Biochemist: The target is a type II toxin-antitoxin system PemK/MazF family toxin: MPHPSDPPKRGEIYWVDHNPARGSEQAGMRPGVIISRDSFNSRMRVVVVATMTSQVKPSLTKVAVMLPRNQPLKKEGQILSFQIMTIDKARLGGYMGCLDKNQIEDLKESLRFVWDL

The starting nanobody, numbered sequentially, is: QVQLVESGGGLVQAGGSLRLSCAASGRSLSNAIMAWFRQAPGKEREFVAAVLWDGSTLYADSVKGRFTISRDNAKNTVFLQMNSLKPEDTAVYYCAATTEDGDWIEVGEMEYWGQGTQVTVSS

Structure prediction before any mutation:
Amino acid sequence: MPHPSDPPKRGEIYWVDHNPARGSEQAGMRPGVIISRDSFNSRMRVVVVATMTSQVKPSLTKVAVMLPRNQPLKKEGQILSFQIMTIDKARLGGYMGCLDKNQIEDLKESLRFVWDL
Amino acid sequence: QVQLVESGGGLVQAGGSLRLSCAASGRSLSNAIMAWFRQAPGKEREFVAAVLWDGSTLYADSVKGRFTISRDNAKNTVFLQMNSLKPEDTAVYYCAATTEDGDWIEVGEMEYWGQGTQVTVSS
Repeated sequence: MPHPSDPPKRGEIYWVDHNPARGSEQAGMRPGVIISRDSFNSRMRVVVVATMTSQVKPSLTKVAVMLPRNQPLKKEGQILSFQIMTIDKARLGGYMGCLDKNQIEDLKESLRFVWDL
Repeated sequence: QVQLVESGGGLVQAGGSLRLSCAASGRSLSNAIMAWFRQAPGKEREFVAAVLWDGSTLYADSVKGRFTISRDNAKNTVFLQMNSLKPEDTAVYYCAATTEDGDWIEVGEMEYWGQGTQVTVSS
């Protein structure tokens, strides 16, 4: 099955400690998916991740990507294409899985929509 | 049916150490995720550390290198060794557990909670 890459690749999902800044929804370890391109990830000390939530909101159609359970996470979830953060590679937690090809295309479309590109 | 009881809290000077224990009763939690959260006055409850069903561990960035979580399945107990304590670590520490296979370790995902133990770190 897929193994973590070194350096991390776009579409890979890692445990991320969400900074306990203000806002109760930020407390805990959450999955984050790498959205920065592979060439960026290989050259930079950081990567860019999008936040994932288990509290699915169907009204978030184009700004989010729905992930069914076991594809690849155990619970269904939603990638929030508008909620991104830059993380030092050394701060990525353990590898959790990787998006498939179709899910990566859905992610790309969602990101284009958010940025009107 | 599951009860979690924390112990080991107290008052300690900065730079000191404490070891928290969380004893579970009602059923074995050997295949559960066990975690520690903490809540300082006026702040939201935040993640501290977890041990997963496969024995792997996760730590909040603020405690990495200082805190160690461990589990003794024979005693149905999880521990938190806290070294190099800082005044910012002052909080009520809560033990939590869930038997579901979860990819989120946050307050809303935990099935069982202890009542908490106070840790106070003085300067």

Structural biologist: Every structure and binding outcome here is computed rather than measured.

Biochemist: The first step changes the binder's CDR3 loop: D to L at position 101, D to G at 103 and I to F at 105. What happens?

Structural biologist: It ranks lower, with no reliable placement on the target. In the starting design, both aspartates touch target K74, and D103 hydrogen-bonds to the backbone of K74 and K75. Binder I105 rests against target W15 and pairs backbones with M29. Removing acids beside lysines may hurt, as may the bulkier ring.

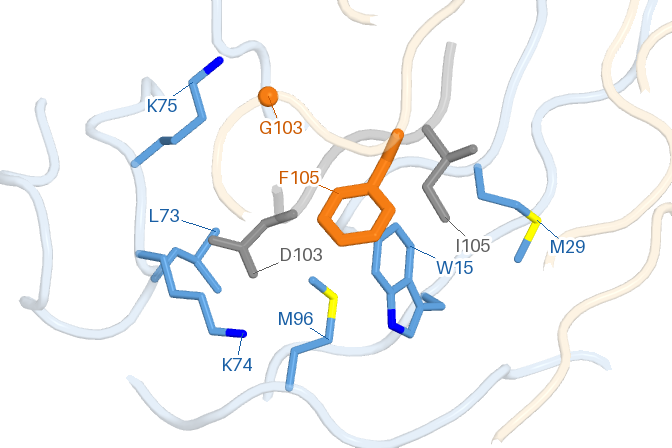
D to G at 103 and I to F at 105, overlaid on the earlier pose near target W15, M29 and K74, with old side chains gray, new ones orange and target residues blue. The close-ups each come from a single predicted structure, whose polar contacts are dashed; the text counts only contacts that most of the models share.

Biochemist: What about W to Y at position 104 and E to I at 106?

Structural biologist: The pair ranks higher and becomes the incumbent, the best design so far. Y104 keeps tryptophan's contacts with target R30, P31 and M52 through S54, but hydrogen-bonds to the T53 and S54 backbone instead of M52's. I106 trades a salt bridge with target R30 for packing against Q26, G28 and R30. Either could explain the gain.

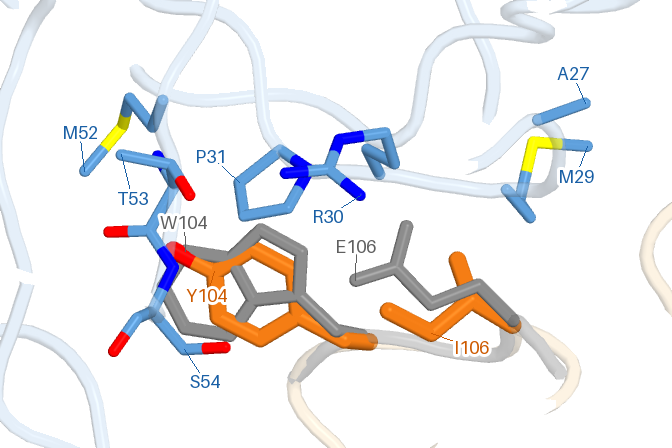
W to Y at 104 and E to I at 106, beside target R30, P31 and M52 through S54.

Biochemist: Next come L to M at position 58, I to Q at 105 and E to D at 109.

Structural biologist: That ranks far lower, and the binder's position is uncertain. L58, in CDR2, shares the target's greasy W15 and M29 patch with I105. Polar glutamine may suit it poorly, and a shorter acid at 109 might miss the salt bridge to target K75.

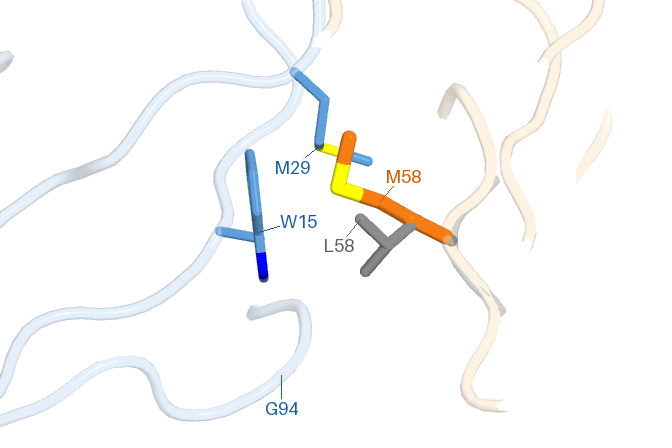
L to M at 58, overlaid on the earlier pose near target W15 and M29.

Biochemist: And L to N at position 58, G to Q at 102, I to V at 106 and V to M at 107?

Structural biologist: These are computed to be strongly unfavorable, leaving no dependable model of the complex. Binder residues 102 and 107 only graze the target in the incumbent, so I suspect the loss of hydrophobic bulk at 58 and 106.

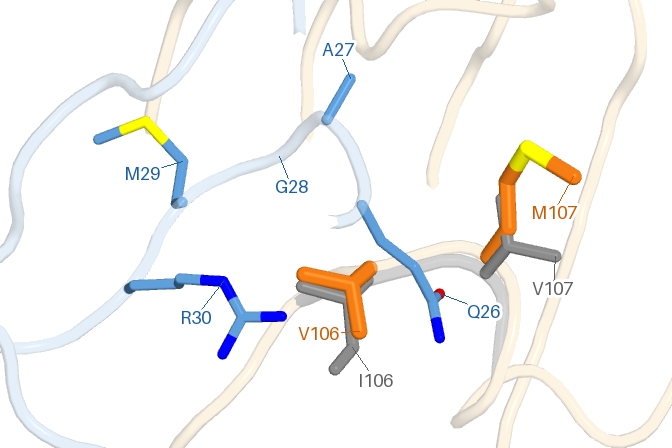
I to V at 106 and V to M at 107, near target Q26 through R30.

Biochemist: How about Y to E at position 104 and I to Y at 106?

Structural biologist: The ranking is about level, so the incumbent stays. E104 gives up most of the ring's packing but forms a salt bridge with target R30 and hydrogen-bonds to S54. Y106 touches R30 and bonds to target Q55, while binder E100 and D101 pair with the target's lysines. Polar gains seem to offset lost packing.

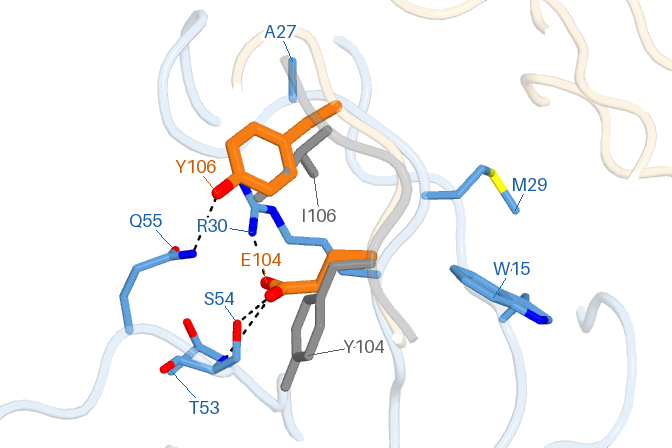
Y to E at 104 and I to Y at 106, with target R30, S54 and Q55.

Biochemist: Now take S to T at position 28, G to D at 102, Y to W at 104 and I to E at 106.

Structural biologist: It ranks much lower, without a trustworthy pose. W104 and E106 restore the starting residues, and position 28, in CDR1, has no steady contact in the incumbent. Aspartate at 102 may restrict the loop or crowd neighboring acids, but the contacts don't settle it.

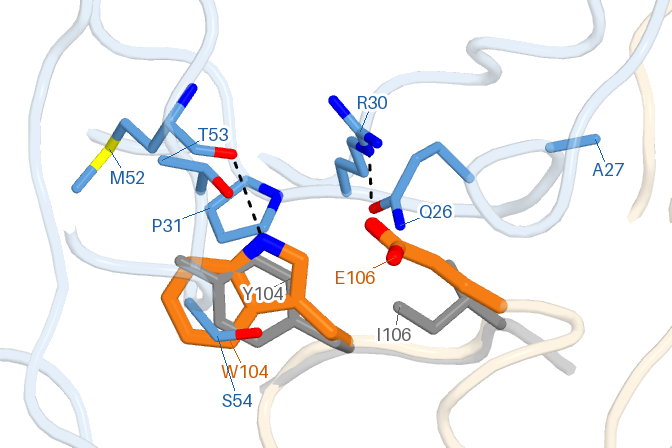
Y to W at 104 and I to E at 106, near target Q26, R30 and M52.

Biochemist: What of L to F at position 52, L to I at 58, Y to F at 104 and I to R at 105?

Structural biologist: The set is computed to be highly unfavorable, and its docking is unresolved. The incumbent's L52, L58 and I105 all touch target W15, so one hydrophobic cluster is reshaped and given a charge. F104 also lacks tyrosine's hydrogen-bonding hydroxyl.

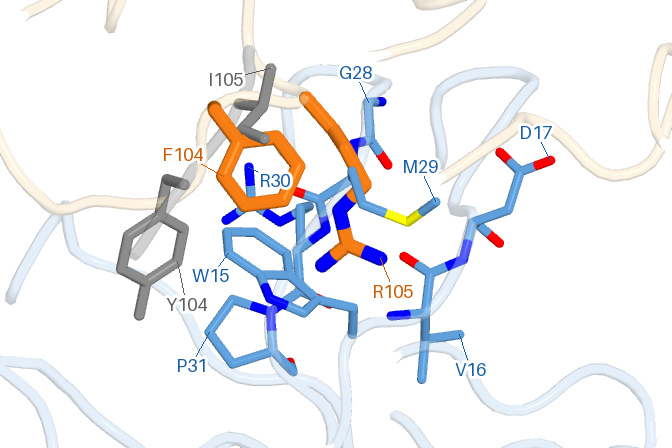
Y to F at 104 and I to R at 105, overlaid on the earlier pose near target W15, M29 and R30.

Biochemist: Suppose we take D to E at position 101, Y to F at 104, I to L at 105 and E to P at 109.

Structural biologist: That ranks far lower, with no convincing binding mode. The first three look conservative, yet they lengthen an acid beside target K74, remove a hydroxyl and shift the branching against W15. Proline cannot keep the salt bridge to target K75.

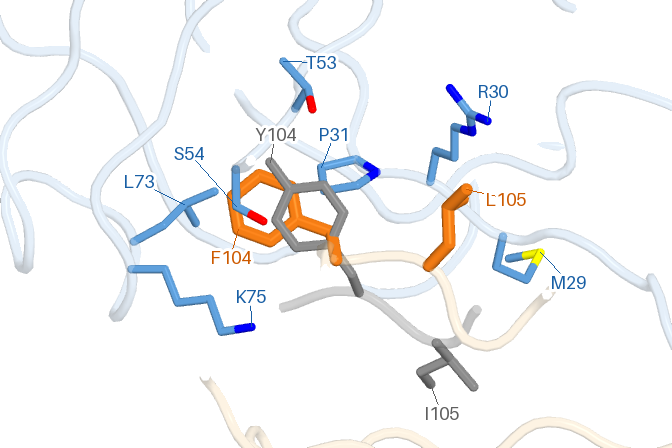
Y to F at 104 and I to L at 105, near target M29, R30 and S54.

Biochemist: And I to W at position 105 with I to G at 106?

Structural biologist: This too is computed to be very unfavorable, and the binder cannot be placed reliably. Tryptophan may be too large where residue 105 pairs backbones with target M29, and glycine has no side chain to lay against Q26 and R30.

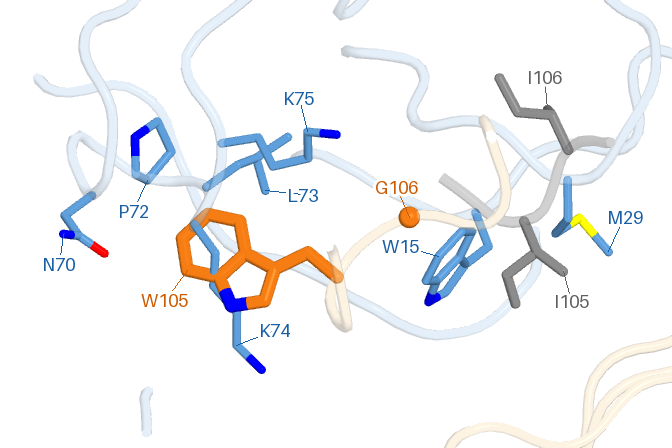
I to W at 105 and I to G at 106, overlaid on the earlier pose near target W15, M29 and K74.

Biochemist: What follows from D to S at position 101, G to V at 102 and G to S at 108?

Structural biologist: The variant ranks higher and takes over as incumbent. S108 keeps glycine's backbone hydrogen bond to target Q26 and adds one through its side chain, and binder V107 now bonds to Q26 too. S101 still touches target K74, V102 stays peripheral, and I106 leaves R30. Better anchoring at Q26 is a plausible cause.

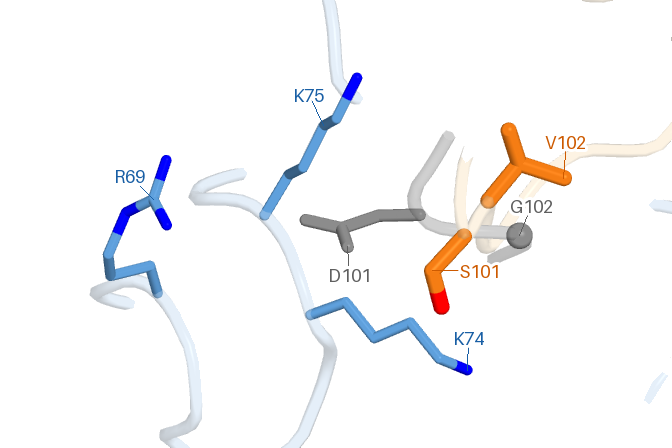
D to S at 101 and G to V at 102, near target R69, K74 and K75.

Biochemist: Next are L to R at position 52, Y to L at 59 and Y to S at 104.

Structural biologist: Together they rank much lower. Binder residues 52 and 59 only brush the target before and after. The clear change is at 104, where serine loses tyrosine's broad packing and its bonds to the target's T53 and S54 backbone, probably leaving that site underfilled.

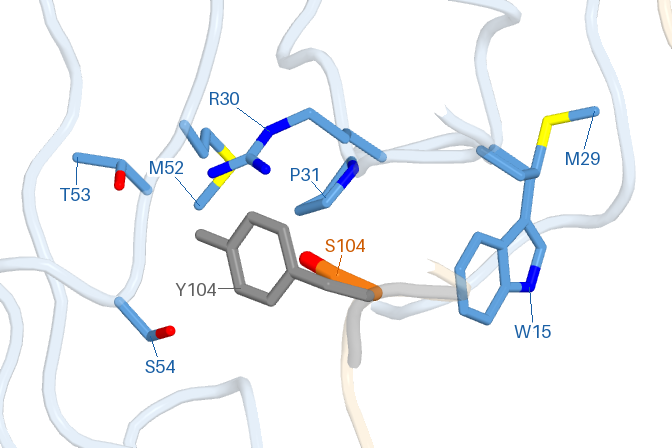
Y to S at 104, with target R30, P31 and M52 through S54.

Biochemist: How do L to M at position 58, V to A at 102 and D to E at 103 fare?

Structural biologist: They are computed to be unfavorable. M58 keeps target W15 and M29 but loses G93, and A102 remains marginal. E103 retains the hydrogen bonds to the target backbone and reaches M96, yet loses the salt bridge with K74. Aspartate's shorter reach may fit better.

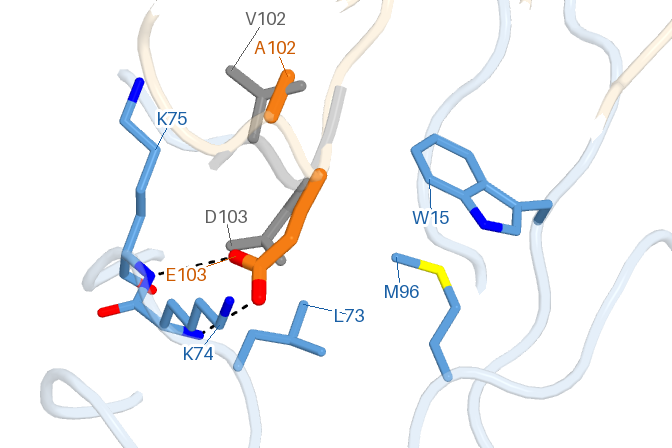
D to E at 103 and V to A at 102, near target W15, K74 and M96.

Biochemist: Consider A to G at position 32, I to V at 33 and I to E at 106.

Structural biologist: This ranks higher, giving a new incumbent. E106 keeps contact with target Q26 and adds a salt bridge to R30, while binder E100 and S101 gain polar links to target K74. Neither CDR1 position touches the target steadily, though they could influence loop shape.

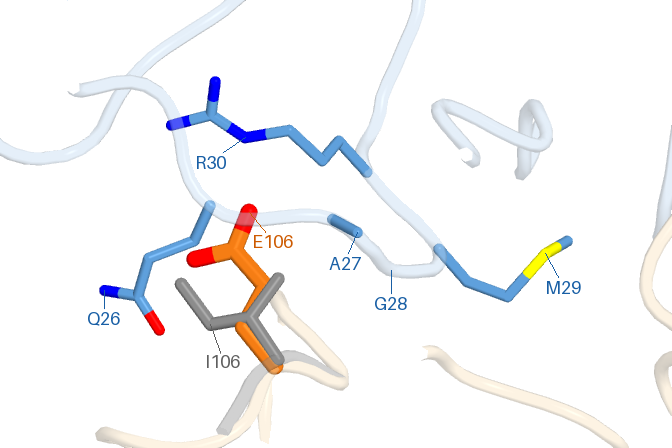
I to E at 106, beside target Q26 through R30.

Biochemist: What about L to P at position 58, D to E at 103, Y to I at 104 and S to T at 108?

Structural biologist: The design ranks far lower, and its placement is doubtful. All four alter binder residues that contact the target. Proline may distort the strand facing target W15, and isoleucine offers neither tyrosine's flat ring nor its hydroxyl.

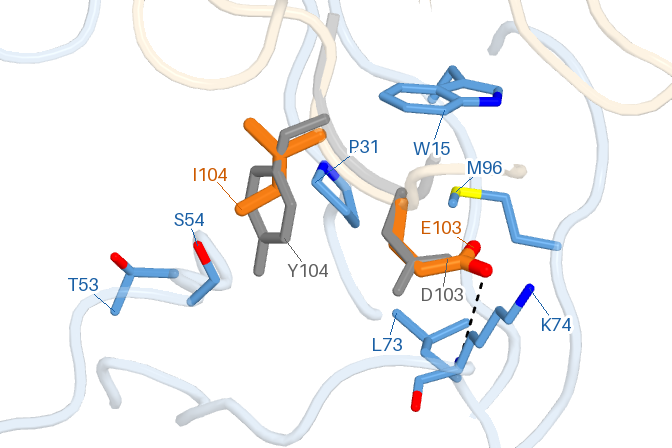
Y to I at 104 and D to E at 103, near target P31, S54 and K74.

Biochemist: And L to I at position 58 with I to Y at 105?

Structural biologist: The pair is computed to be strongly unfavorable, with no settled pose. Both old residues lie against target W15 and contact M29. The replacements are still largely hydrophobic, which suggests that shape matters here too.

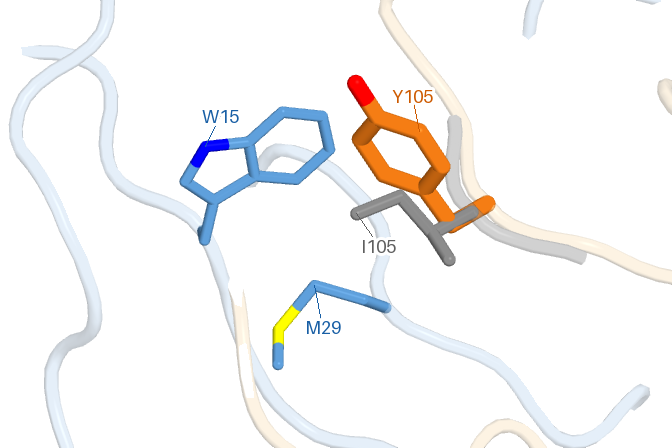
I to Y at 105, with target W15 and M29.

Biochemist: Then E to Y at position 100, S to Y at 101, D to L at 103 and I to W at 105?

Structural biologist: That ranks much lower, again without a credible complex. In the incumbent, E100, S101 and D103 all make polar links to target K74. Bulky, uncharged replacements probably serve that lysine poorly, and tryptophan may crowd target W15.

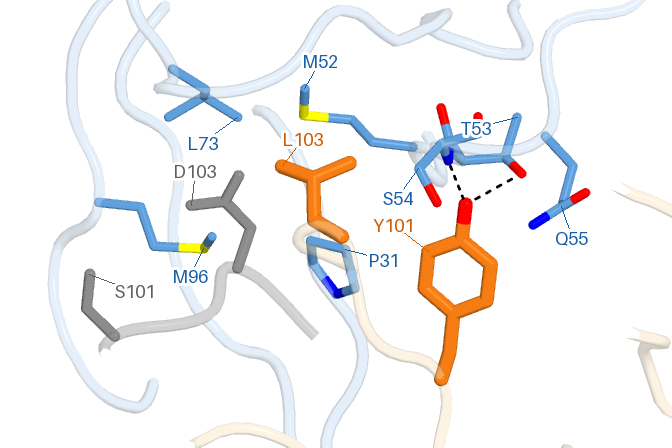
D to L at 103 and S to Y at 101, near target M52 through Q55 and L73.

Biochemist: Take W to A at position 53, Y to P at 59, E to I at 106 and E to D at 111.

Structural biologist: The combination is computed to be favorable and becomes the incumbent. I106 touches target Q26 and R30 without the salt bridge, and the other three positions have little or no contact. Binder D103 gains target M96 and replaces E100 as K74's salt-bridge partner, while I105 settles against M29. Since position 106 has changed in both directions in improving steps, the cause may lie elsewhere.

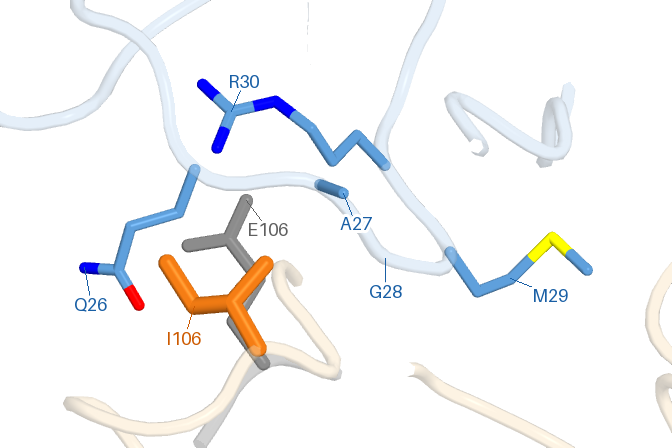
E to I at 106, beside target Q26 through R30.

Biochemist: What comes of L to E at position 58 and I to D at 106?

Structural biologist: It ranks lower, despite new polar contacts. E58 stays against target W15 and M29 and bonds to the G94 backbone, and D106 forms a salt bridge with R30. However, binder residues 106 through 108 lose packing or backbone bonds at target Q26. That, or a charge on the hydrophobic patch, may outweigh the gains.

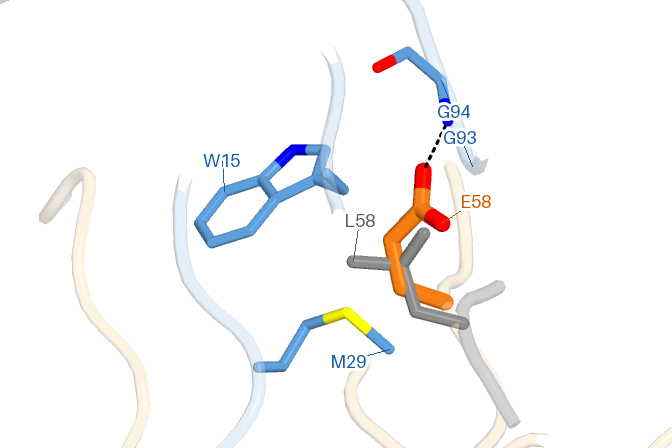
L to E at 58, with target W15, M29, G93 and G94.

Biochemist: And P to Y at position 59, Y to F at 104 and I to V at 105?

Structural biologist: These rank far lower. Y59 only skims target M29, as proline does, and V105 keeps isoleucine's contacts. F104 preserves the packing but loses the hydrogen bonds to the target's T53 and S54 backbone, and binder E109 loses its salt bridge to K75. The missing hydroxyl is a likely contributor, though it is not isolated.

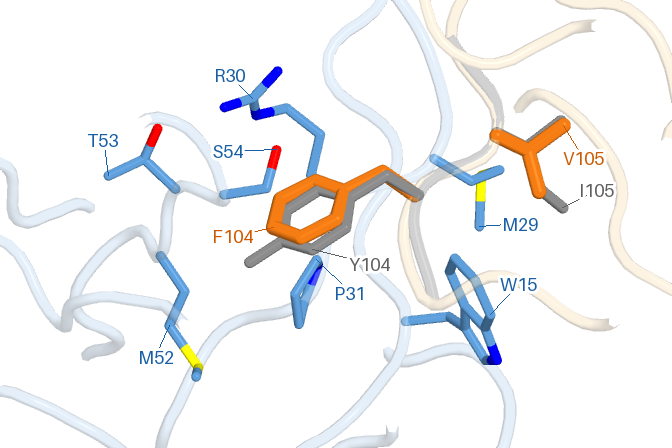
Y to F at 104 and I to V at 105, with target W15, M29, T53 and S54.

Biochemist: Which design comes out best overall?

Structural biologist: The incumbent from step 17 ranks far higher than the start and has a confidently predicted interface. It carries G32, V33, A53, P59, S101, V102, Y104, S108 and D111, with I106 in place of the original glutamate.

Its sequence is: QVQLVESGGGLVQAGGSLRLSCAASGRSLSNGVMAWFRQAPGKEREFVAAVLADGSTLPADSVKGRFTISRDNAKNTVFLQMNSLKPEDTAVYYCAATTESVDYIIVSEMDYWGQGTQVTVSS

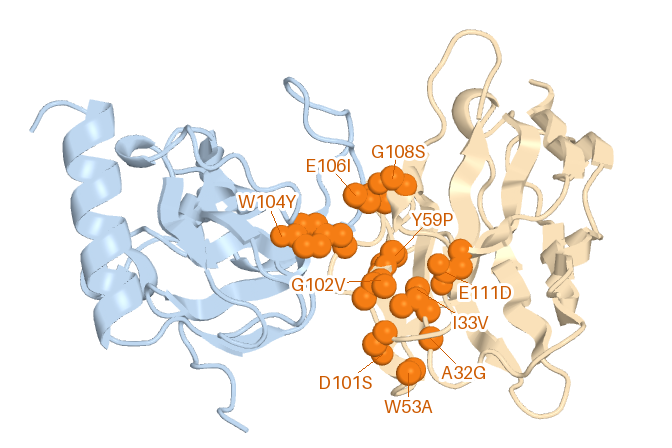
The final complex, with the target pale blue, the binder pale orange and side chains that differ from the start as orange spheres.

Biochemist: So what does this target want from a binder?

Structural biologist: The predictions favor an interface led by CDR3. That means a short acid at 103 for target K74, and tyrosine at 104 to cover R30 and P31 while bonding to the T53 and S54 backbone. Binder I105 and L58 suit the hydrophobic W15 and M29 patch. Position 106 accepts isoleucine or glutamate beside target Q26 and R30, with S108 bonding to Q26 and E109 pairing with K75. The unchanged framework adds F47 against target M29, D61 with R91 and K64 with A90.

The predictions argue against replacing L58, D103 or I105, even conservatively, and against a side chain at 104 that cannot hydrogen-bond or is too small. Because substitutions always come in groups, these preferences remain inferences.